User: The site on this Streptomyces DUF4232 domain-containing protein offers a strand edge flanked by both greasy and charged side chains. How can a minibinder satisfy that mixture?

Target: MLVTAVHRFAGQQGDHLLVTASNEGTKPCWVTSYPAVKLGEDVDGDALPHSKKDNPGGDKHITLRPGGKAYSAVNLFDYGSKNHTAYSFAIALRGADGHNGPFHSVDTKGQKPQFSWNEADVLNWSAKRRYGF

Starting binder: SDDDREIRIIIKKLKDGSYIVRIELYEDGKYVKKLYEVKAKNGPTVSYDDAGNPIVIFIDADDDEIVVLIPKSSPTTLEEEDDDN

In silico complex, binder last:
Amino acid sequence: MLVTAVHRFAGQQGDHLLVTASNEGTKPCWVTSYPAVKLGEDVDGDALPHSKKDNPGGDKHITLRPGGKAYSAVNLFDYGSKNHTAYSFAIALRGADGHNGPFHSVDTKGQKPQFSWNEADVLNWSAKRRYGF
Amino acid sequence: SDDDREIRIIIKKLKDGSYIVRIELYEDGKYVKKLYEVKAKNGPTVSYDDAGNPIVIFIDADDDEIVVLIPKSSPTTLEEEDDDN
Repeated sequence: MLVTAVHRFAGQQGDHLLVTASNEGTKPCWVTSYPAVKLGEDVDGDALPHSKKDNPGGDKHITLRPGGKAYSAVNLFDYGSKNHTAYSFAIALRGADGHNGPFHSVDTKGQKPQFSWNEADVLNWSAKRRYGF
Repeated sequence: SDDDREIRIIIKKLKDGSYIVRIELYEDGKYVKKLYEVKAKNGPTVSYDDAGNPIVIFIDADDDEIVVLIPKSSPTTLEEEDDDN
């Protein structure tokens, strides 16, 4: 499974981290519910919540054939006066039993991507692209 | 049930100062296919997760901030190439 994360509209309305999971193997695999995501400063022990505006959180299971892709996003909301900031994040995929797999931590070392938010949430995995045209 | 599978991450510096970030699949030491290829405007930064797997961070041609990671525990090789003669 190959994972890419693309940060768009940093510090603007629509600020998000677009997450794509791609099955690069020769056998079916799957992704479940939504990725577990931690943003550095404020989420040391807790992953970000599921989006209230998406489907109800839960047990969505998307089977990925070889070459198949699934899409999620981290939404970053900024209400103006008080922000969290981070130069690191971590992503884990959820297994079929709902438990997190290993977290893959990313430290940007003071470079991009850098995150600033008041609230953040995560969308369910979808077979359709998120926020794309 | 396949033999030895390996992911190779290739960072190729081009003469104009940009880079190609490419990911290739190998089986039994033989090239199988290209999984990913994007042009980076600046030199990619490589970091490592807790398991020691490389993570590649760069800015693409459209100024998107990109992070590439491979959450599988497959053997992964990082290769850097220069296109200078």

Expert: All structures and binding effects here are computed, not measured. Initially, the binder's sixth strand pairs with the target's backbone at V3, A5 and H7, while binder I55 and I57 rest against target V106.

User: How would R5Y, Y36D and K72R change engagement with the target?

Expert: They weaken predicted engagement. Binder Y36, on the third strand, lay against target T4, while R5 grazed the target and K72 had no steady partner. The variant has no reliable pose, so the cause is unclear.

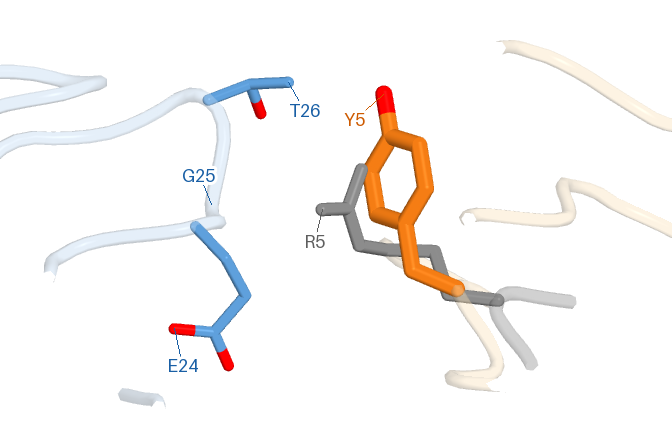
R5Y overlaid on the earlier pose near target E24, G25 and T26, with the old side chain gray, the new orange and target residues blue. These views use one predicted model apiece and draw its polar contacts as dashes; only those that persist from model to model count as bonds in the text.

User: What's your best estimate for Y36F alone?

Expert: Binding is preserved, by this estimate. The ring still meets target T4, suggesting the hydroxyl is dispensable. The starting design remains the current lead.

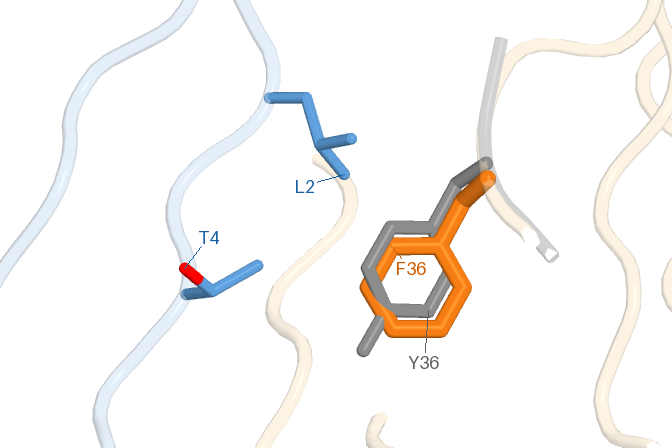
Y36F beside target L2 and T4.

User: True or false: E65L, S73D and S74Y make a weaker binder.

Expert: False, it is predicted to be stronger. On the pairing strand, L65 keeps the backbone bond to target H7, loses glutamate's additional hydrogen bond, and trades target K112 and P113 for T108. In the binder's loop, Y74 newly hydrogen-bonds to target E24's backbone, while D73 finds no partner. Binder K33 also gains a salt bridge to target E24. Credit cannot be divided, and all three substitutions carry forward.

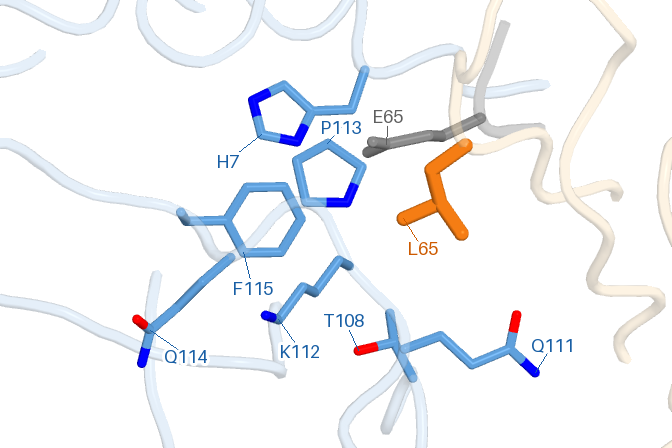
E65L among target H7, T108, Q111, K112, P113 and F115.

User: How do I66V and P71L alter recognition?

Expert: Predicted recognition improves, making this the current lead. Binder V66 touches target V6 as isoleucine did. P71 lay against target M1 and L2, whereas L71 forms a backbone bond with M1 and contacts target H104. Leucine has the backbone NH that proline lacks, which plausibly extends the pairing, though this step doesn't isolate it.

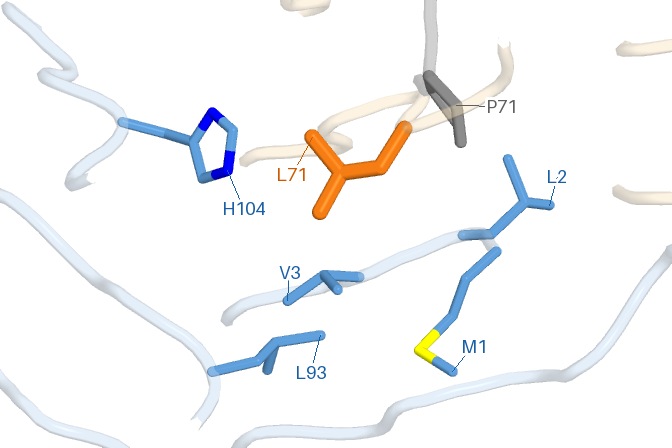
P71L near target M1, L2, V3, L93 and H104.

User: Predict the effect of K72M on complex formation.

Expert: It is predicted to be favored. This loop residue gives up a hydrogen bond to target E24's backbone, but still touches E24 and now reaches target M1. A flexible, nonpolar chain probably suits that neighboring methionine. M72 joins the current lead.

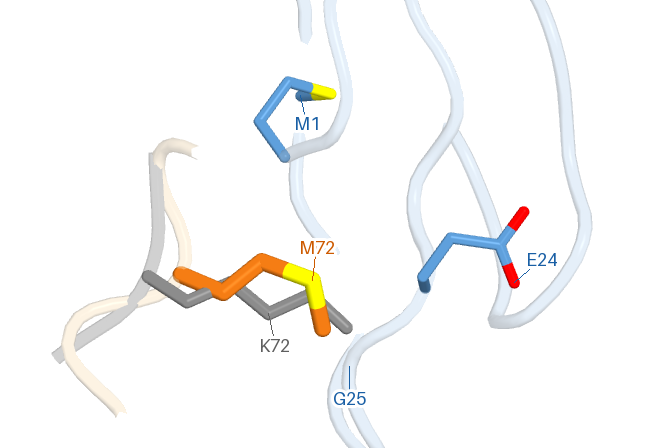
K72M beside target M1, E24 and G25.

User: What's the binding verdict on L65E with L71E?

Expert: Unfavorable: much weaker predicted binding. The pose shifts, and binder position 65 exchanges its backbone bond to target H7 and contacts with T108, Q111 and F115 for a salt bridge to target R8. Position 71 leaves target M1 and H104 and sits near the like-charged target E24. Lost pairing and repulsion may both contribute.

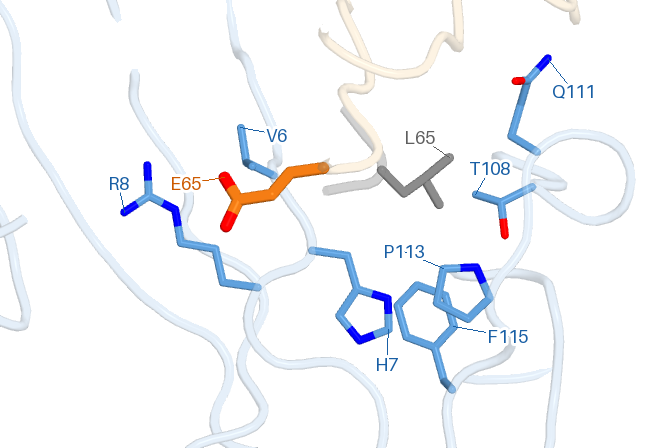
L65E near target V6, H7, R8, T108 and F115.

User: How would I57W, I59Q and M72H change engagement?

Expert: They weaken it in the model. On the binder's fifth strand, W57 presses on target V106, T108 and Q111, which isoleucine hardly engaged. However, Q59 loses target Q111, and H72 only brushes target M1 and E24. The added bulk apparently fails to compensate.

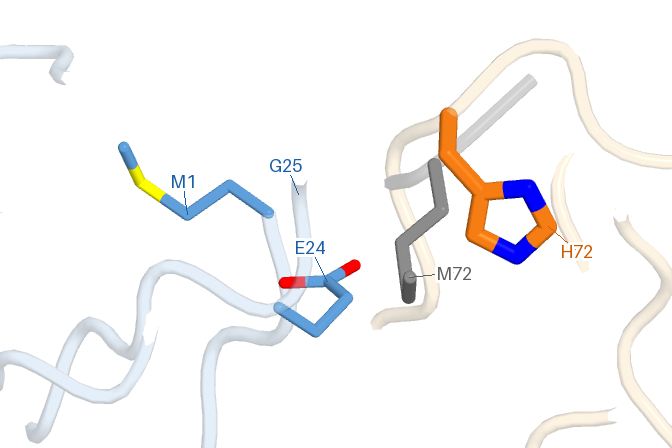
M72H beside target M1, E24 and G25.

User: Would you estimate that T45I strengthens, weakens or preserves binding?

Expert: It greatly weakens it, by this estimate, and the binder adopts a different pose. Neither side chain at this fourth-strand position steadily touches the target, so the contacts don't explain the loss.

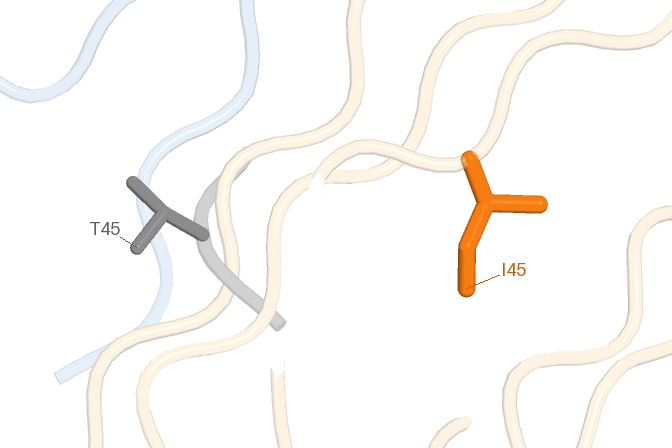
T45I with the old binder overlaid on the new pose and no target residue close enough to draw.

User: True or false: S47T weakens binding.

Expert: False; predicted binding barely shifts. Both small hydroxyl residues on the fourth strand merely graze target K109. The current lead stands.

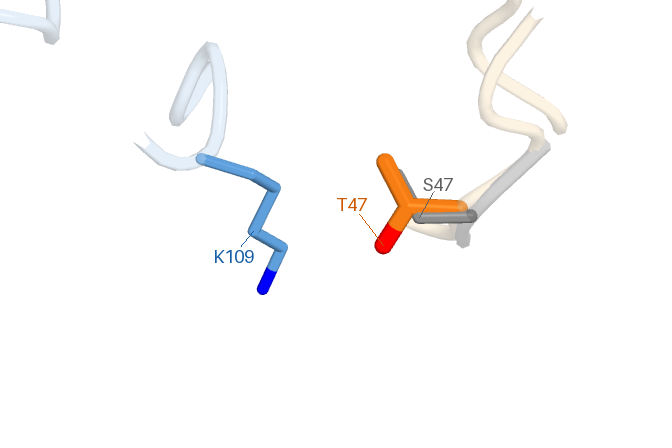
S47T near target K109.

User: How do D49F, I59Q and L65Q affect recognition?

Expert: Predicted recognition worsens sharply, with a shifted pose. Binder F49 replaces a hydrogen bond to target H104 with packing, and Q59 leaves target Q111. Q65 loses the backbone bond to target H7 and leucine's nonpolar contacts. This again suggests that position 65 prefers a hydrophobic residue, though other substitutions cloud the comparison.

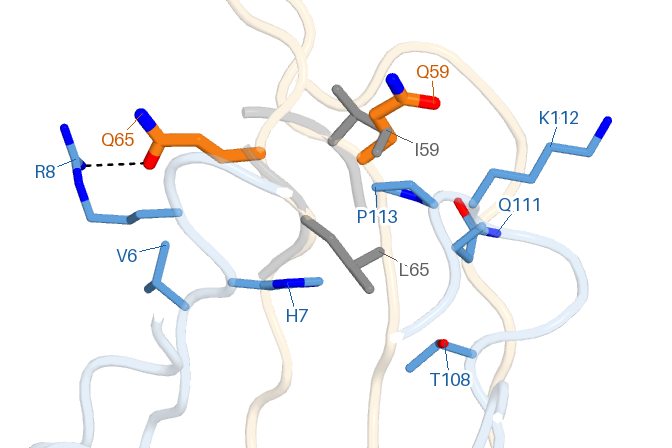
L65Q and I59Q near target V6, H7, R8, T108, Q111 and K112.

User: What happens to complex formation with L35I and I57V?

Expert: It is predicted to be essentially unaffected. Binder I35, on the third strand, still meets target E24. The smaller V57 contacts target T108 and Q111, including a backbone-mediated hydrogen bond to Q111, without clear benefit. Neither is kept.

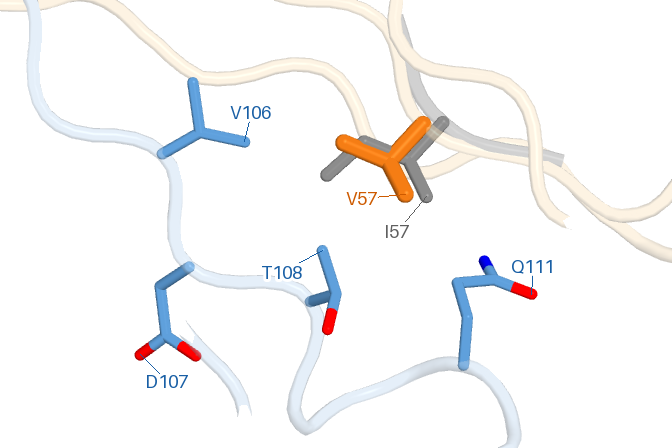
I57V near target V106, D107, T108 and Q111.

User: What's the verdict on binder E24D with L35I?

Expert: Indifferent: no real predicted change. The binder's own residue 24, on its second strand, has no steady partner at either length, and I35 retains contact with the target's E24.

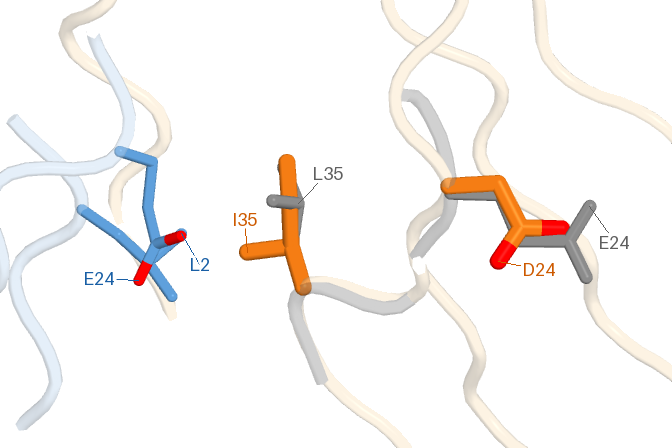
Binder L35I and E24D with target L2 and E24.

User: How would L35I alone change engagement?

Expert: Modelled engagement stays about level. Either isomer rests against target E24, so branching seems unimportant here. The current lead keeps leucine.

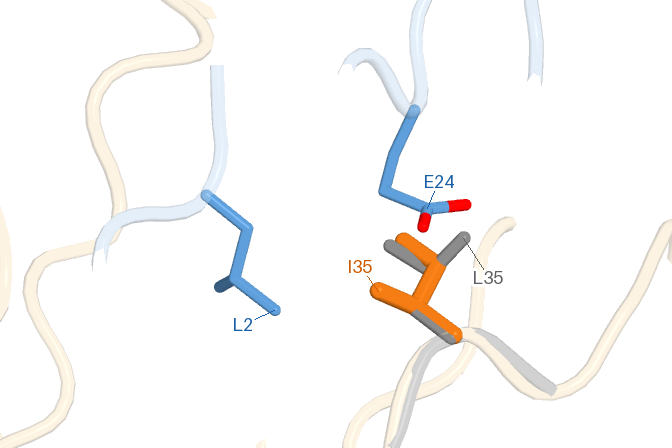
L35I beside target L2 and E24.

User: What's your best estimate for I59L?

Expert: Binding is expected to be preserved. Leucine loosens the contact with target Q111, but binder I57 picks it up, perhaps compensating. I59 stays.

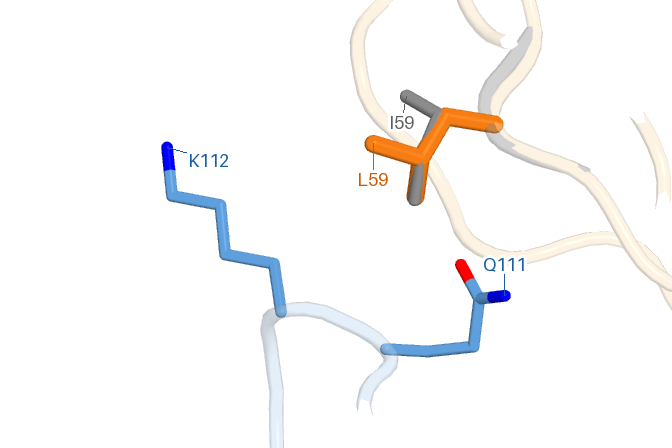
I59L near target Q111 and K112.

User: True or false: R5L makes a weaker binder.

Expert: False; the prediction hardly moves. On the binder's first strand, arginine only skims target E24, G25 and T26, and leucine has no steady contact. That charge appears to contribute little, and the current lead is unchanged.

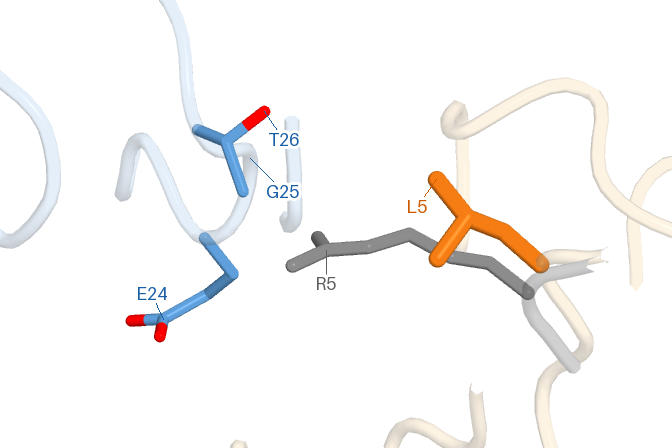
R5L near target E24, G25 and T26.

User: How do V67A and I70M alter recognition?

Expert: Predicted recognition is about the same. On the pairing strand, A67 loses target F89 but keeps V106 and the backbone bond to A5. M70 loosens its hold on target L2, which binder M72 now touches. Some side-chain packing seems expendable while the pairing survives. Neither substitution carries forward.

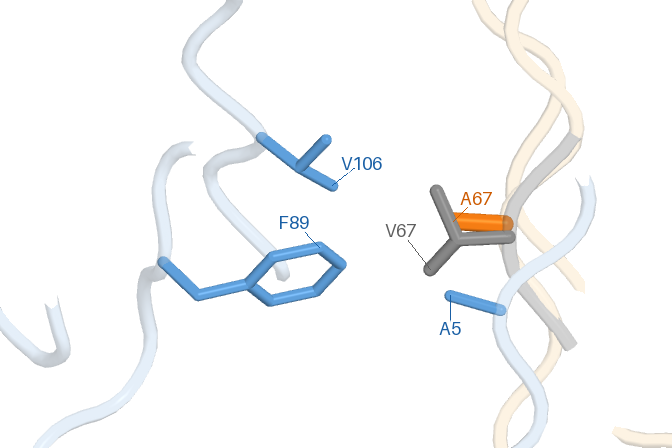
V67A among target A5, F89 and V106.

User: Predict how I57Y and L71V affect complex formation.

Expert: It is predicted to be disfavored. Binder Y57 gains a hydrogen bond to target D107's backbone and contact with T108, but binder I59 and L65 lose target Q111. The shorter V71 keeps its backbone bond to target M1 without packing against it. Crowding at 57 or reduced reach at 71 could be responsible.

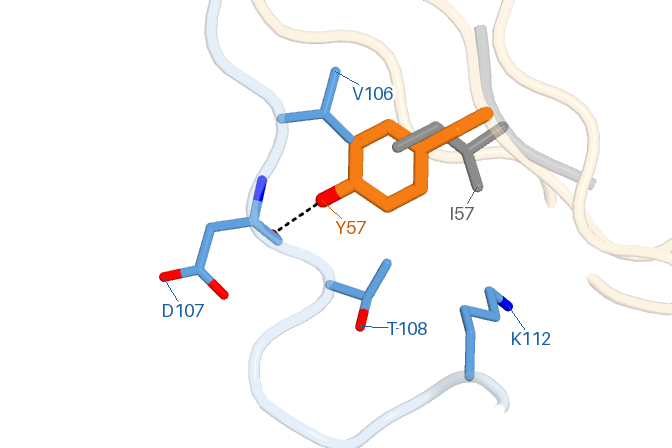
I57Y near target V106, D107, T108 and K112.

User: What's the verdict on K33F with D60S?

Expert: Unfavorable: far weaker binding is predicted. On the binder's third strand, phenylalanine cannot replace lysine's salt bridge to target E24. Position 60 only grazed target V6 and now has no steady contact. The lost charge pair is the likelier cause, though it isn't tested alone.

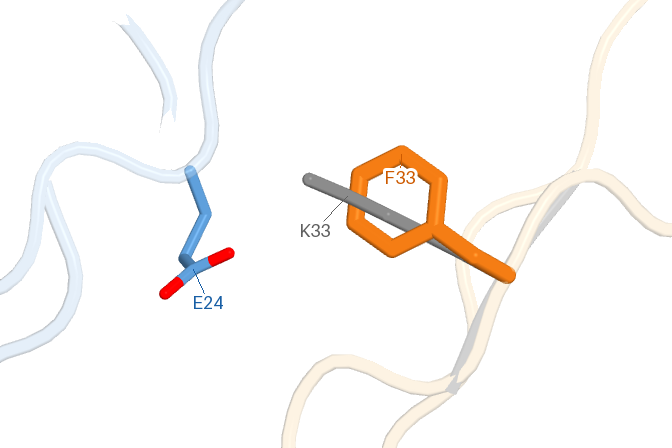
K33F beside target E24.

User: How would D2Q, V66F and V68F change engagement?

Expert: They greatly weaken predicted engagement. Binder loop position 2 stays peripheral. F66 still meets target V6, and F68 keeps target T4 but loses L2. Binder L65 and L69 also lose packing against target T108 and V3, respectively, suggesting that the rings disturb the pairing strand's fit.

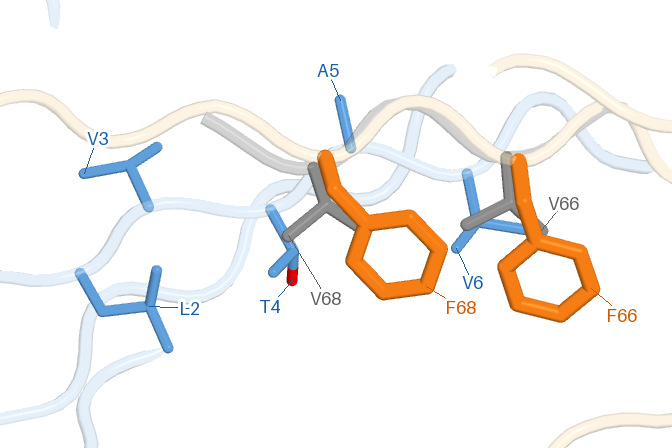
V68F and V66F along target L2, V3, T4, A5 and V6.

User: Which design comes out best, and what does this target want?

Expert: The current lead, carrying E65L, I66V, P71L, K72M, S73D and S74Y, has a confidently modelled interface and is predicted to bind far better than the start.

Final binder: SDDDREIRIIIKKLKDGSYIVRIELYEDGKYVKKLYEVKAKNGPTVSYDDAGNPIVIFIDADDDLVVVLILMDYPTTLEEEDDDN

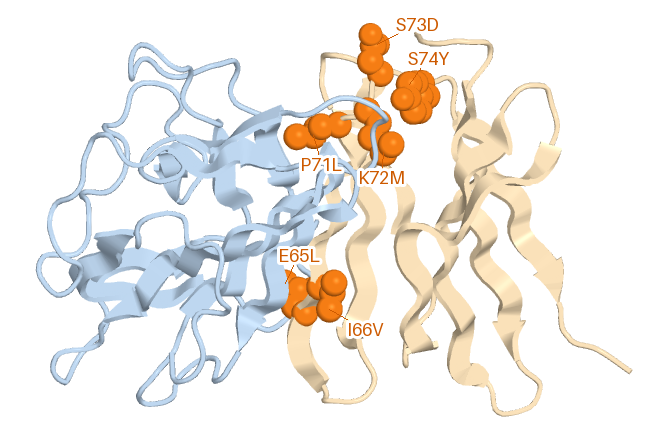
The final complex, with the target pale blue, the binder pale orange and changed side chains as orange spheres.

The predictions favor a binder strand whose positions 65, 67, 69 and 71 pair with the backbone of target H7, A5, V3 and M1. Its side chains are best kept aliphatic: leucine at 65 toward target T108 and F115, valines at 66 and 68, and leucine at 71 toward target M1 and H104. Methionine at 72, beside target M1, is the one individually demonstrated gain in the model.

Around that strand, the predictions favor retaining binder K33 opposite target E24, D49 beside target H104, and T45, although threonine's role is unexplained. Conservative swaps at binder 35, 47, 57 and 59 make little difference. They argue against isoleucine at 45 and, less certainly because the substitutions came in groups, against polar residues at 59 and 65, negative charge at 71, and aromatic bulk at 57, 66 and 68.